The target is a signal transduction histidine kinase dimerisation/phosphoacceptor domain-containing protein from the Terrabacteria group.

Target sequence: MGVSRSTLVHDIRNQLSAMSMLVTLLERTELPDDVSEHLSLAGTGFRSVLDEPDLATTSHHDLNSALSAFLQGLEALETEQISDELGQLCQEAVSRVPSARETWAELAH

Starting antibody Fv, with heavy (HC) and light (LC) chains each numbered sequentially: VH: EVQLVQSGAEVKKPGSSVKVSCKASGYDLGNDMVSWVRQAPGQGLEWMGEIVAIFNYRYYAQKFQGRVTITADESTSTAYMELSSLRSEDTAVYYCARLAEDWWLETDYWGQGTLVTVSS VL: NFMLTQPHSVSESPGKTVTISCTRSSGSIDTNIIQWYQQRPGSAPTTVIYRGGLRPSGVPDRFSGSIDSSSNSASLTISGLKTEDEADYYCQSSHRRTSDSVFGGGTKLTVL

Structure prediction before any mutation:
Amino acid sequence: MGVSRSTLVHDIRNQLSAMSMLVTLLERTELPDDVSEHLSLAGTGFRSVLDEPDLATTSHHDLNSALSAFLQGLEALETEQISDELGQLCQEAVSRVPSARETWAELAH
Amino acid sequence: EVQLVQSGAEVKKPGSSVKVSCKASGYDLGNDMVSWVRQAPGQGLEWMGEIVAIFNYRYYAQKFQGRVTITADESTSTAYMELSSLRSEDTAVYYCARLAEDWWLETDYWGQGTLVTVSS
Amino acid sequence: NFMLTQPHSVSESPGKTVTISCTRSSGSIDTNIIQWYQQRPGSAPTTVIYRGGLRPSGVPDRFSGSIDSSSNSASLTISGLKTEDEADYYCQSSHRRTSDSVFGGGTKLTVL
């Protein structure tokens, strides 16, 4: 028996919660319009998934679009605009995106 | 339901340290953040710092740099705030809280407060 | 870091409207996301306005928040005042570059 659905749901909720927390930390101050727009789209998408109980009826396109917006926002972000600590969090969050996509794909099937 | 339950009141002498605990239930501390706020008698609210446990990210207000340490134990779902080199001015109610800072969190959650009295 | 300055107290009669200001000492208020908290005696604070204008569930729409760039301040407006609104009110903001969260000094609202 492979990885259970409850484990996959737990894993994806953890990853999206972490990414949502990072969006919150980054949005505490003004950002360039393009960065802010991408991060808002990401946060909205993450929230829509996190608000679904057990992820039973969640749209799969919403999460992949949110993860793409998150990457686009972080790629546009200039390192001079944030602290070294936040920069490290951004790098760690980016490294988690492939795992989040894989976990989401398994939940979809 | 979400609850943040803090340790009981403490009386401390100047120069000592205090460690206040904040146990979260109905709330995954490991995937969220906790802030610490204090209020001296008859005074306003004062932000002390925060932790984002999944990142072990800690940030302390400039006023408390060097005296405060904020930690979390994910296995017990408990956050801690330790304040060292206590002075009488540190007499206050200390709160842990999840502040409503993002547009998707509809309410904040606060602990009941912990009175720390520093007297000689 | 910066400071947020509030009037020490305000008072107004039931049914009327009160506005509580929150002025930033240095830098622009426009770079802030402002929250407002209500605190009744003996209780922990609760949020009445977050992210500059959103209301938590259960907070009536007679509470509103606004920003005024020309005075470098935020405002909490409470219309249709009720005696139950008598409390201390705090504004709060954070600044990403310092990561500090800053509270205003607080305003005691008396409903006469």
């Amino acid at each position: 028996m492979g990885v259970s659905r409850s484990t996959l749901v737990h894993d994806i909720r953890n990853q999206l919660s972490a990414m949502s927390m990072l969006v919150t930390l980054l949005e505490r101050t003004e950002l360039p319009d393009d960065v802010s727009e991408h991060l808002s789209l990401a946060g909205t998408g993450f929230r829509s998934v996190l608000d679904e109980p057990d992820l039973a009826t969640t749209s799969h396109h919403d999460l992949n679009s949110a993860l793409s917006a998150f990457l686009q926002g972080l790629e546009a972000l200039e390192t001079e605009q944030i602290s070294d600590e936040l920069g490290q969090l951004c790098q760690e969050a980016v490294s988690r995106v492939p795992s989040a996509r894989e976990t989401w794909a398994e939940l979809a099937h | 339901e979400v609850q943040l339950v803090q340790s009981g009141a403490e009386v401390k002498k100047p120069g000592s340290s205090v460690k206040v605990s904040c146990k979260a239930s109905g709330y995954d501390l490991g995937n969220d953040m906790v802030s610490w706020v204090r209020q001296a008698p008859g005074q306003g609210l004062e932000w002390m710092g925060e932790i984002v446990a999944i990142f072990n990210y800690r940030y302390y207000a400039q006023k408390f740099q060097g005296r405060v340490t904020i930690t979390a134990d994910e296995s017990t779902s408990t956050a801690y705030m330790e304040l060292s080199s206590l002075r009488s001015e540190d007499t206050a109610v200390y709160y842990c809280a999840r502040l409503a800072e993002d547009w998707w969190l509809e309410t904040d959650y606060w602990g009941q407060g912990t009175l720390v009295t520093v007297s000689s | 870091n910066f400071m947020l300055t509030q009037p020490h107290s305000v008072s107004e009669s039931p049914g009327k409207t009160v506005t509580i200001s929150c002025t930033r000492s240095s830098g622009s208020i426009d770079t802030n996301i402002i929250q407002w908290y209500q605190q009744r005696p003996g209780s922990a604070p609760t949020t009445v306005i977050y992210r500059g204008g959103l209301r938590p569930s259960g907070v009536p729409d007679r509470f509103s928040g606004s920003i005024d760039s020309s005075s470098n301040s935020a405002s909490l407006t409470i219309s249709g005042l009720k005696t139950e609104d008598e409390a201390d009110y705090y504004c709060q903001s954070s600044h990403r570059r310092t990561s500090d969260s800053v509270f205003g000094g607080g305003t005691k609202l008396t409903v006469l």

All structures and binding effects here are predicted by computer, not measured in a lab.

Step 1: what does HC E101P + LC T31N + LC R96K do to the starting design, our baseline? HC E101 forms a salt bridge with target R28, LC R96 rests against target T29, and LC T31 has no stable contact.

Prediction: Computed binding goes down, and the mutations are dropped. HC P101 and LC N31 make no lasting contact, while LC K96 only grazes target T29 and E30. The likeliest cost is the lost salt bridge, since proline has no charge to offer an arginine.

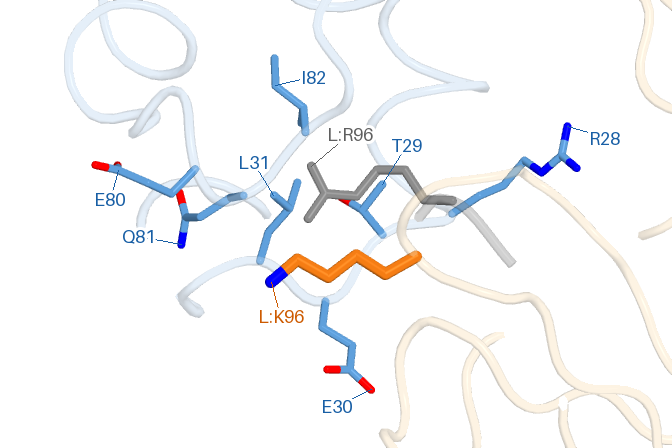
LC R96K near target R28, T29 and E30, with the old side chain in gray, the new one in orange and target residues in blue. Here and below, any dashes link polar atoms that lie close in one sampled model; the text counts only contacts that most of the models share.

Step 2: how about HC W104G + LC T31S + LC R96K? The same two LC positions change, along with a CDR-H3 tryptophan that lies against target G43 and R47.

Prediction: Computed binding goes down sharply, so the baseline stays. The antibody no longer has a reliable placement on the target. Glycine removes a broad packing surface and loosens the loop, making it the main suspect.

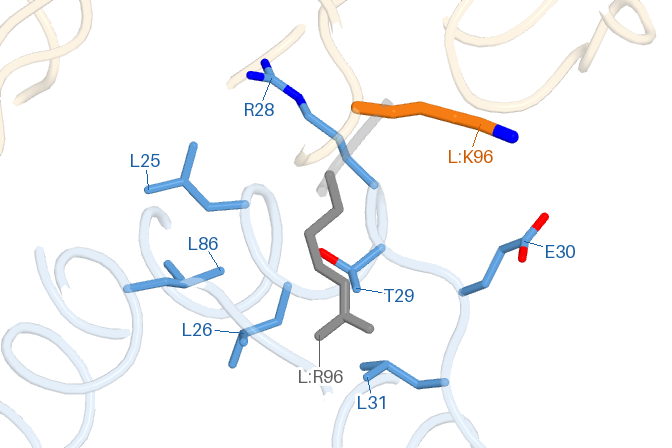
LC R96K, shown with target R28, T29 and E30.

Step 3: what follows from HC N31S + HC D32I + LC H95Q? HC N31 hydrogen-bonds to target N14 and touches target S17. HC D32 skims target M21, and LC H95 skims target R28 and T29.

Prediction: The set is discarded, as computed binding goes down. The shorter serine may miss the hydrogen bond, but the modelled complex is too uncertain to show a cause.

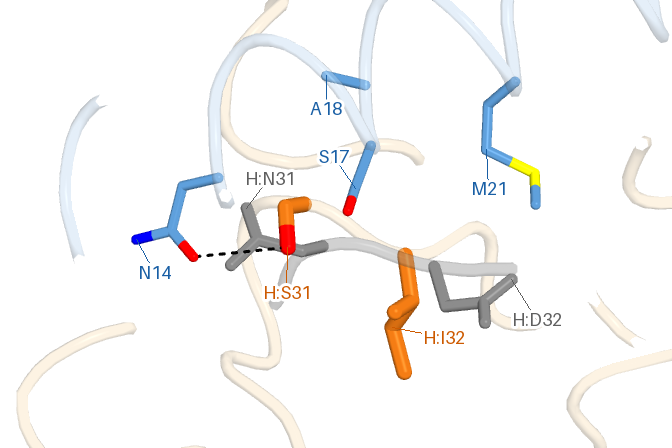
HC N31S + HC D32I beside target N14, S17, A18 and M21.

Step 4: where does HC D32R + HC F55T + HC R98Y lead? HC F55, in CDR-H2, sits against target A18 and L89, while the other two residues just reach target M21.

Prediction: Computed binding goes down, leaving the baseline in place. No clear binding mode emerges. Threonine may be too small and polar for this hydrophobic patch, though the two charge changes could also matter.

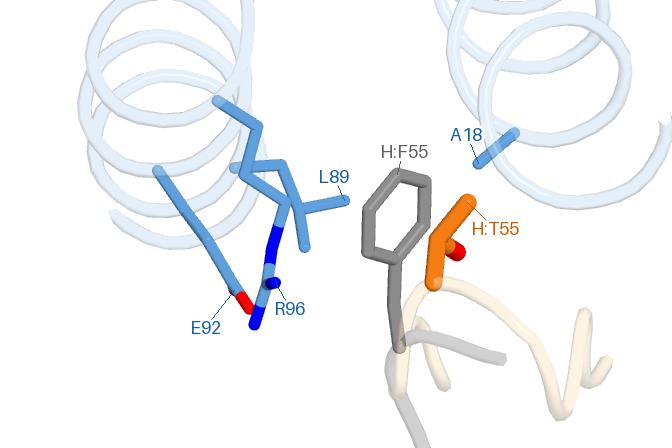
HC F55T with target A18, L89, E92 and R96.

Step 5: what happens with HC D28Y + HC V52Y + HC Y57F? HC D28 has no regular partner, HC V52 meets target M21 and L25, and HC Y57 covers target L25, E85, L86 and L89.

Prediction: Computed binding goes far down, and nothing is kept. There is no trustworthy structure to inspect, but a tyrosine in a valine's space plausibly crowds the target helix.

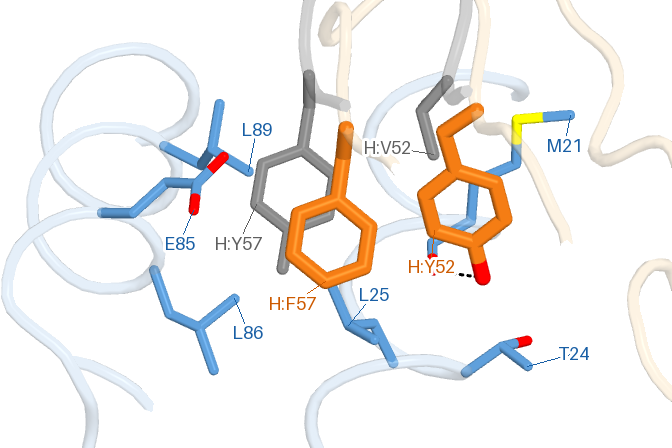
HC V52Y + HC Y57F among target M21, L25, E85, L86 and L89.

Step 6: what does HC E50L do alone? Like HC E101, this glutamate forms a salt bridge with target R28.

Prediction: One mutation sends computed binding steeply down, so the glutamate stays. The model cannot settle on a bound position. Leucine probably leaves target R28 short of a charged partner, which is costly for an arginine enclosed in an interface.

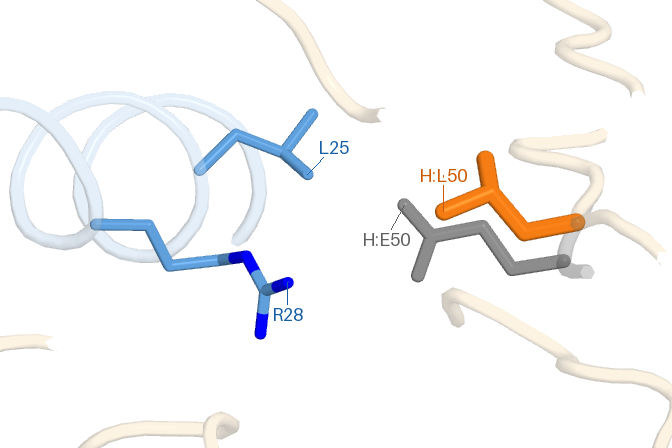
HC E50L next to target L25 and R28.

Step 7: how does LC G53S + LC S94Y + LC R96K fare? LC G53 has no stable contact. In CDR-L3, LC S94 touches target R28 and LC R96 touches target T29.

Prediction: Computed binding goes up, and this becomes the baseline. LC Y94 lies against target R28, LC K96 brushes target T29 and Q81, and LC S53 remains unengaged. A backbone hydrogen bond also appears between LC T31 and target E30. Tyrosine may help by giving the arginine a broad aromatic surface, although no mutation is isolated here.

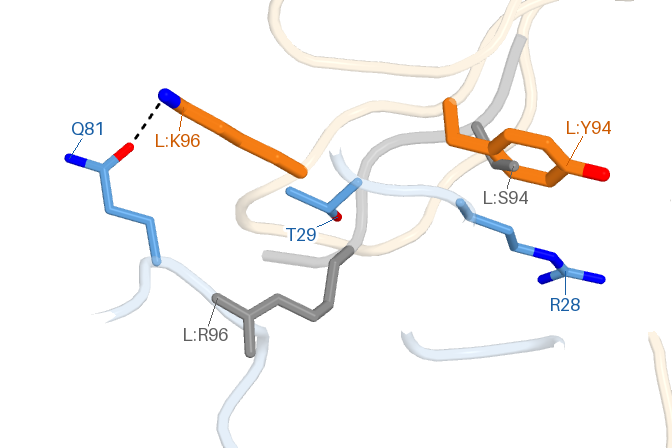
LC S94Y + LC R96K near target R28, T29 and Q81, with the old binder overlaid on the new pose.

Step 8: what is the effect of HC M33I? In the new baseline, this CDR-H1 methionine nestles against target M21 and L25.

Prediction: Computed binding goes down, and methionine is retained. Isoleucine reaches target M21 but not L25, and nearby HC N31 loses its hydrogen bond to target N14. Both side chains are hydrophobic, so shape is the likely issue: a long, flexible chain seems to fit better than a short, branched one.

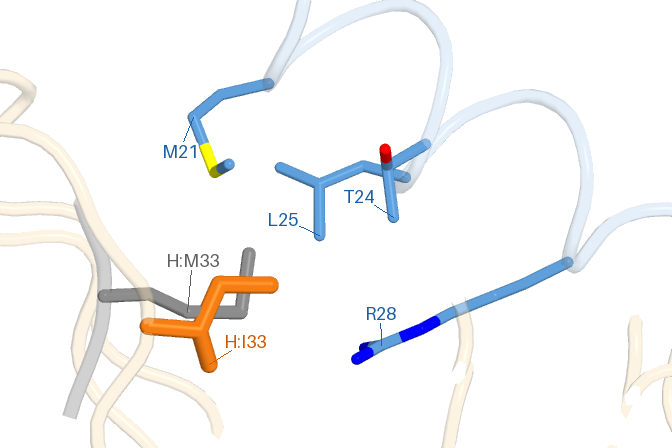
HC M33I with target M21, T24, L25 and R28.

Step 9: what comes of HC N31Y + LC T31W + LC R51E? HC N31 contacts target N14 and S17, LC T31 makes the backbone bond to target E30, and LC R51 forms a salt bridge with target E27.

Prediction: Computed binding goes down a long way, and the baseline holds. The complex is too poorly defined to read contacts from. Reversing the charge opposite target E27 probably turns attraction into repulsion, and the bulky aromatics may add crowding.

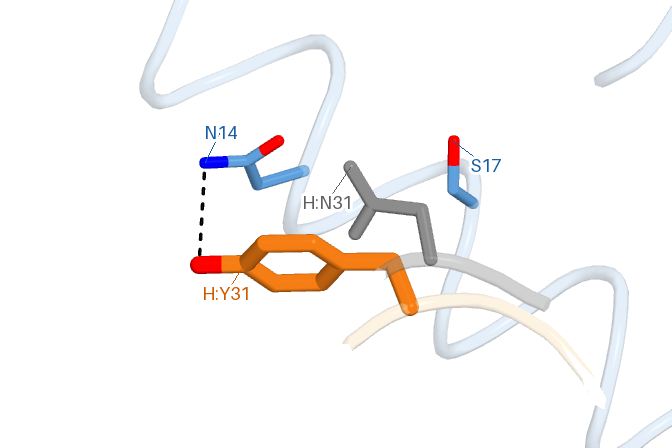
HC N31Y beside target N14 and S17.

Step 10: what about LC T31S + LC I33D + LC S99K? LC T31 and LC I33 bond backbone to backbone with target E30 and R28, respectively, and the isoleucine also presses against that arginine. LC S99 lightly touches target S83 and L86.

Prediction: With these mutations computed binding goes down, so they are set aside. The antibody shifts, LC S31 and LC D33 disengage, and LC K99 only skims target R28 and T29. The new side chains may displace CDR-L1, which would explain why even backbone bonds are lost.

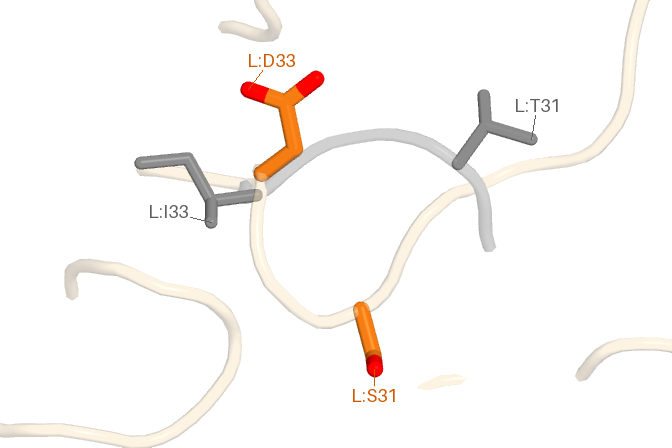
LC T31S + LC I33D, with the old binder overlaid on the new pose and no target residue close enough to draw.

Step 11: how does the design respond to HC V52P + HC Y57P + HC D102N? HC V52 currently touches target M21, HC Y57 touches target L89, and HC D102 hydrogen-bonds to target T24.

Prediction: Computed binding goes down heavily, and the baseline is unchanged. HC P52 still meets target M21 and HC P57 meets target E85 and L89, but HC N102 hardly reaches target T24. The antibody moves, losing contact at target N14, S17 and L22 while gaining some elsewhere. The contacts alone don't explain so large a fall; two prolines may strain CDR-H2.

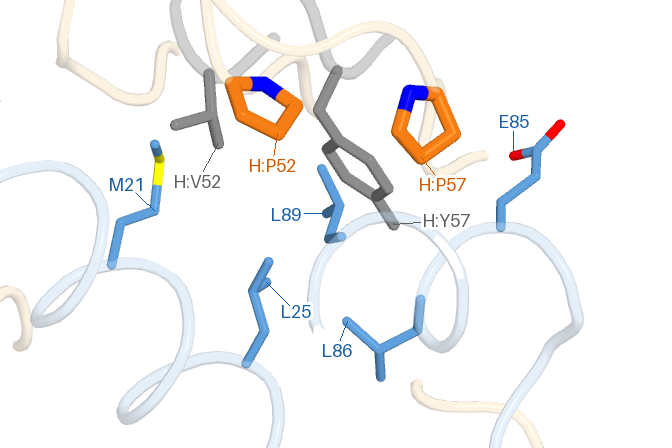
HC V52P + HC Y57P near target M21, L25, E85 and L89.

Step 12: what does HC N31S + HC E50R + LC R51E bring? HC N31 contacts target N14 and S17, while HC E50 and LC R51 form salt bridges with target R28 and E27, respectively.

Prediction: Nothing carries forward, because computed binding goes down sharply. No dependable bound arrangement is found. Both reversals would put like charges face to face, a reading consistent with steps 6 and 9.

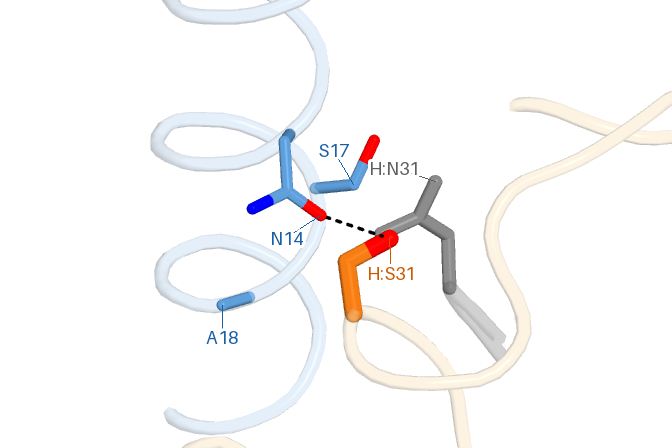
HC N31S with target N14, S17 and A18.

Step 13: where does HC Y57L + HC R58K + HC D102G take the design? HC Y57 leans on target L89, HC R58 has no stable contact, and HC D102 hydrogen-bonds to target T24.

Prediction: Computed binding goes up, and all three join the baseline. HC L57 touches target E85, while HC K58 and HC G102 have no steady partner. The antibody shifts, bringing HC V52 onto target L25 and both HC I54 and HC F55 onto target M21. This hydrophobic packing may outweigh the lost hydrogen bonds to target T24 and E30, though the credit cannot be divided among the mutations.

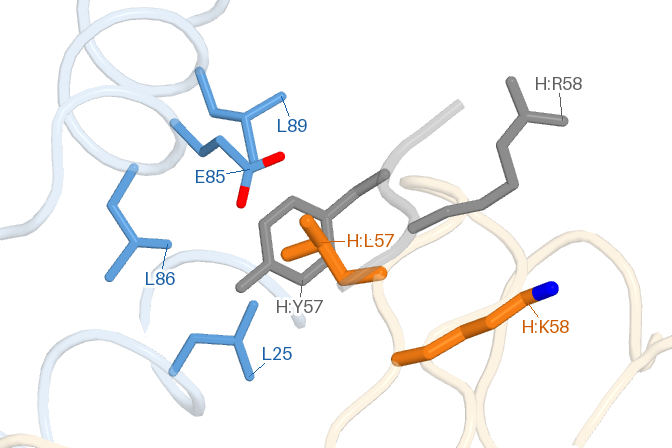
HC Y57L + HC R58K alongside target L25, E85, L86 and L89.

Step 14: what does HC F55L change? The phenylalanine now sits among target A18, M21, L22, L25 and L89.

Prediction: This single mutation takes computed binding up and is kept. Leucine holds all those contacts except target L25. HC D32 now rests on target M21 and LC T31 regains its bond to target E30, while HC N31 trades its bond to target N14 for contact with target S17. A smaller side chain that is still hydrophobic, unlike the threonine of step 4, may let the surrounding loops seat better.

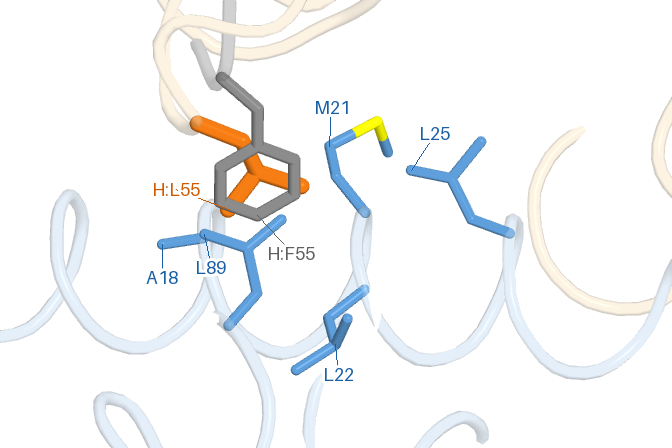
HC F55L amid target A18, M21, L22, L25 and L89.

Step 15: what results from HC E101L + LC Y94D + LC K96T? HC E101 touches target T24 and forms a salt bridge with target R28. LC Y94 lies against the same arginine, and LC K96 against target Q81.

Prediction: Computed binding goes down, so the baseline stands. HC L101 keeps contact with target T24 but loses the salt bridge, LC D94 forms a new one with target R28, and LC T96 makes only glancing contacts. Relocating the negative charge apparently fails to replace the glutamate and tyrosine combination.

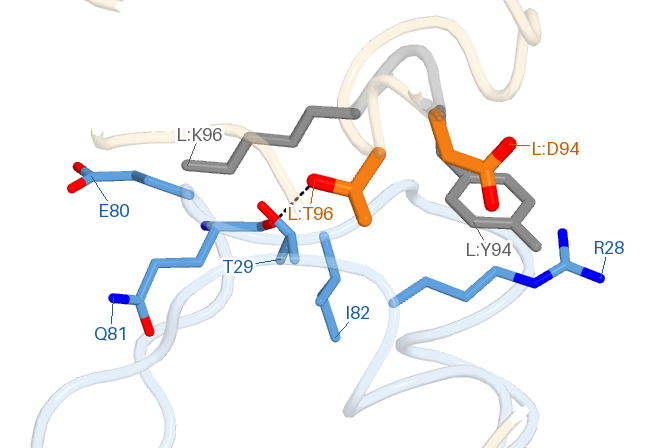
LC Y94D + LC K96T near target R28, T29 and Q81.

Step 16: how does HC M33I + LC I33D + LC R97S turn out? HC M33 spans target M21, T24 and L25. LC I33 holds target R28 through packing and a backbone bond, and LC R97 hydrogen-bonds to the backbone of target E80 and I82.

Prediction: Computed binding goes down, and the set is dropped. HC I33 keeps only target M21, LC D33 and LC S97 lose their grip, and neighboring CDR-L1 bonds to target R28 and E30 disappear. The losses echo steps 8 and 10, so several mutations probably share the cost.

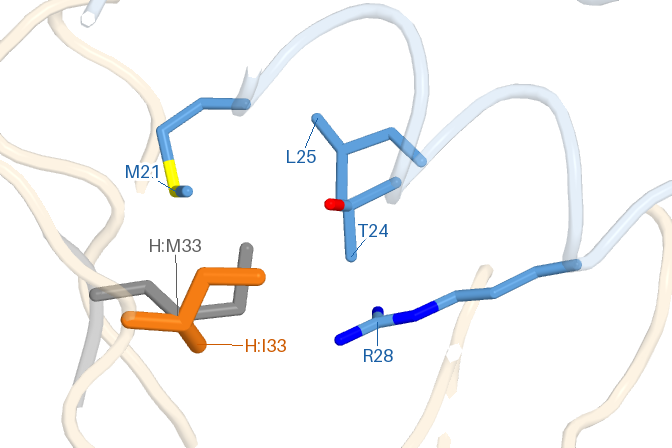
HC M33I, shown against target M21, T24, L25 and R28.

The best design is the baseline from step 14, with computed binding far above the start. It carries HC F55L + HC Y57L + HC R58K + HC D102G + LC G53S + LC S94Y + LC R96K.

Final sequence: VH: EVQLVQSGAEVKKPGSSVKVSCKASGYDLGNDMVSWVRQAPGQGLEWMGEIVAILNLKYYAQKFQGRVTITADESTSTAYMELSSLRSEDTAVYYCARLAEGWWLETDYWGQGTLVTVSS VL: NFMLTQPHSVSESPGKTVTISCTRSSGSIDTNIIQWYQQRPGSAPTTVIYRGSLRPSGVPDRFSGSIDSSSNSASLTISGLKTEDEADYYCQSYHKRTSDSVFGGGTKLTVL

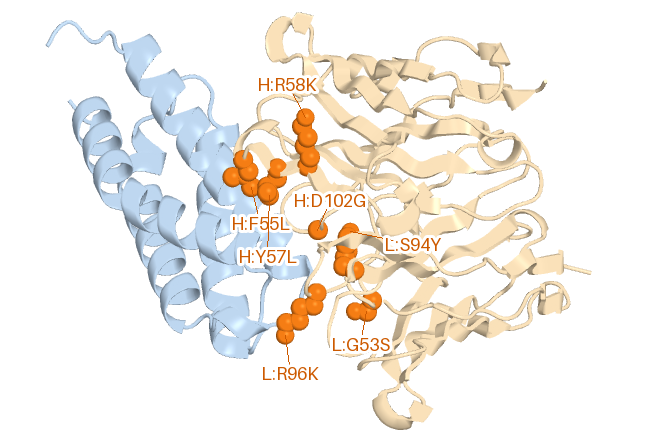
The whole final complex, with the target in pale blue, the binder in pale orange and side chains that differ from the start as orange spheres.

So what does this target want from a binder? The predictions favor surrounding target R28 with acidic side chains at HC 50 and HC 101 and packing surfaces from LC Y94 and LC I33. The evidence is clearest for HC E50, which is tested alone.

On the helical patch formed by target A18, M21, L22, L25 and L89, they favor medium-sized hydrophobic residues: HC M33, V52, I54, L55 and L57. Shape matters here, with methionine preferred to isoleucine at HC 33 and leucine to phenylalanine at HC 55.

Around the edges, the favored design keeps HC W104 against target R47, a positive LC R51 by target E27, and hydrogen bonds from CDR-L1 and LC R97 to the target backbone. The predictions argue against removing either glutamate facing target R28. Less directly, since these mutations come in groups, they also disfavor charge reversals at HC 50 and LC 51, tyrosine or proline at HC 52, aspartate at LC 33 and glycine at HC 104.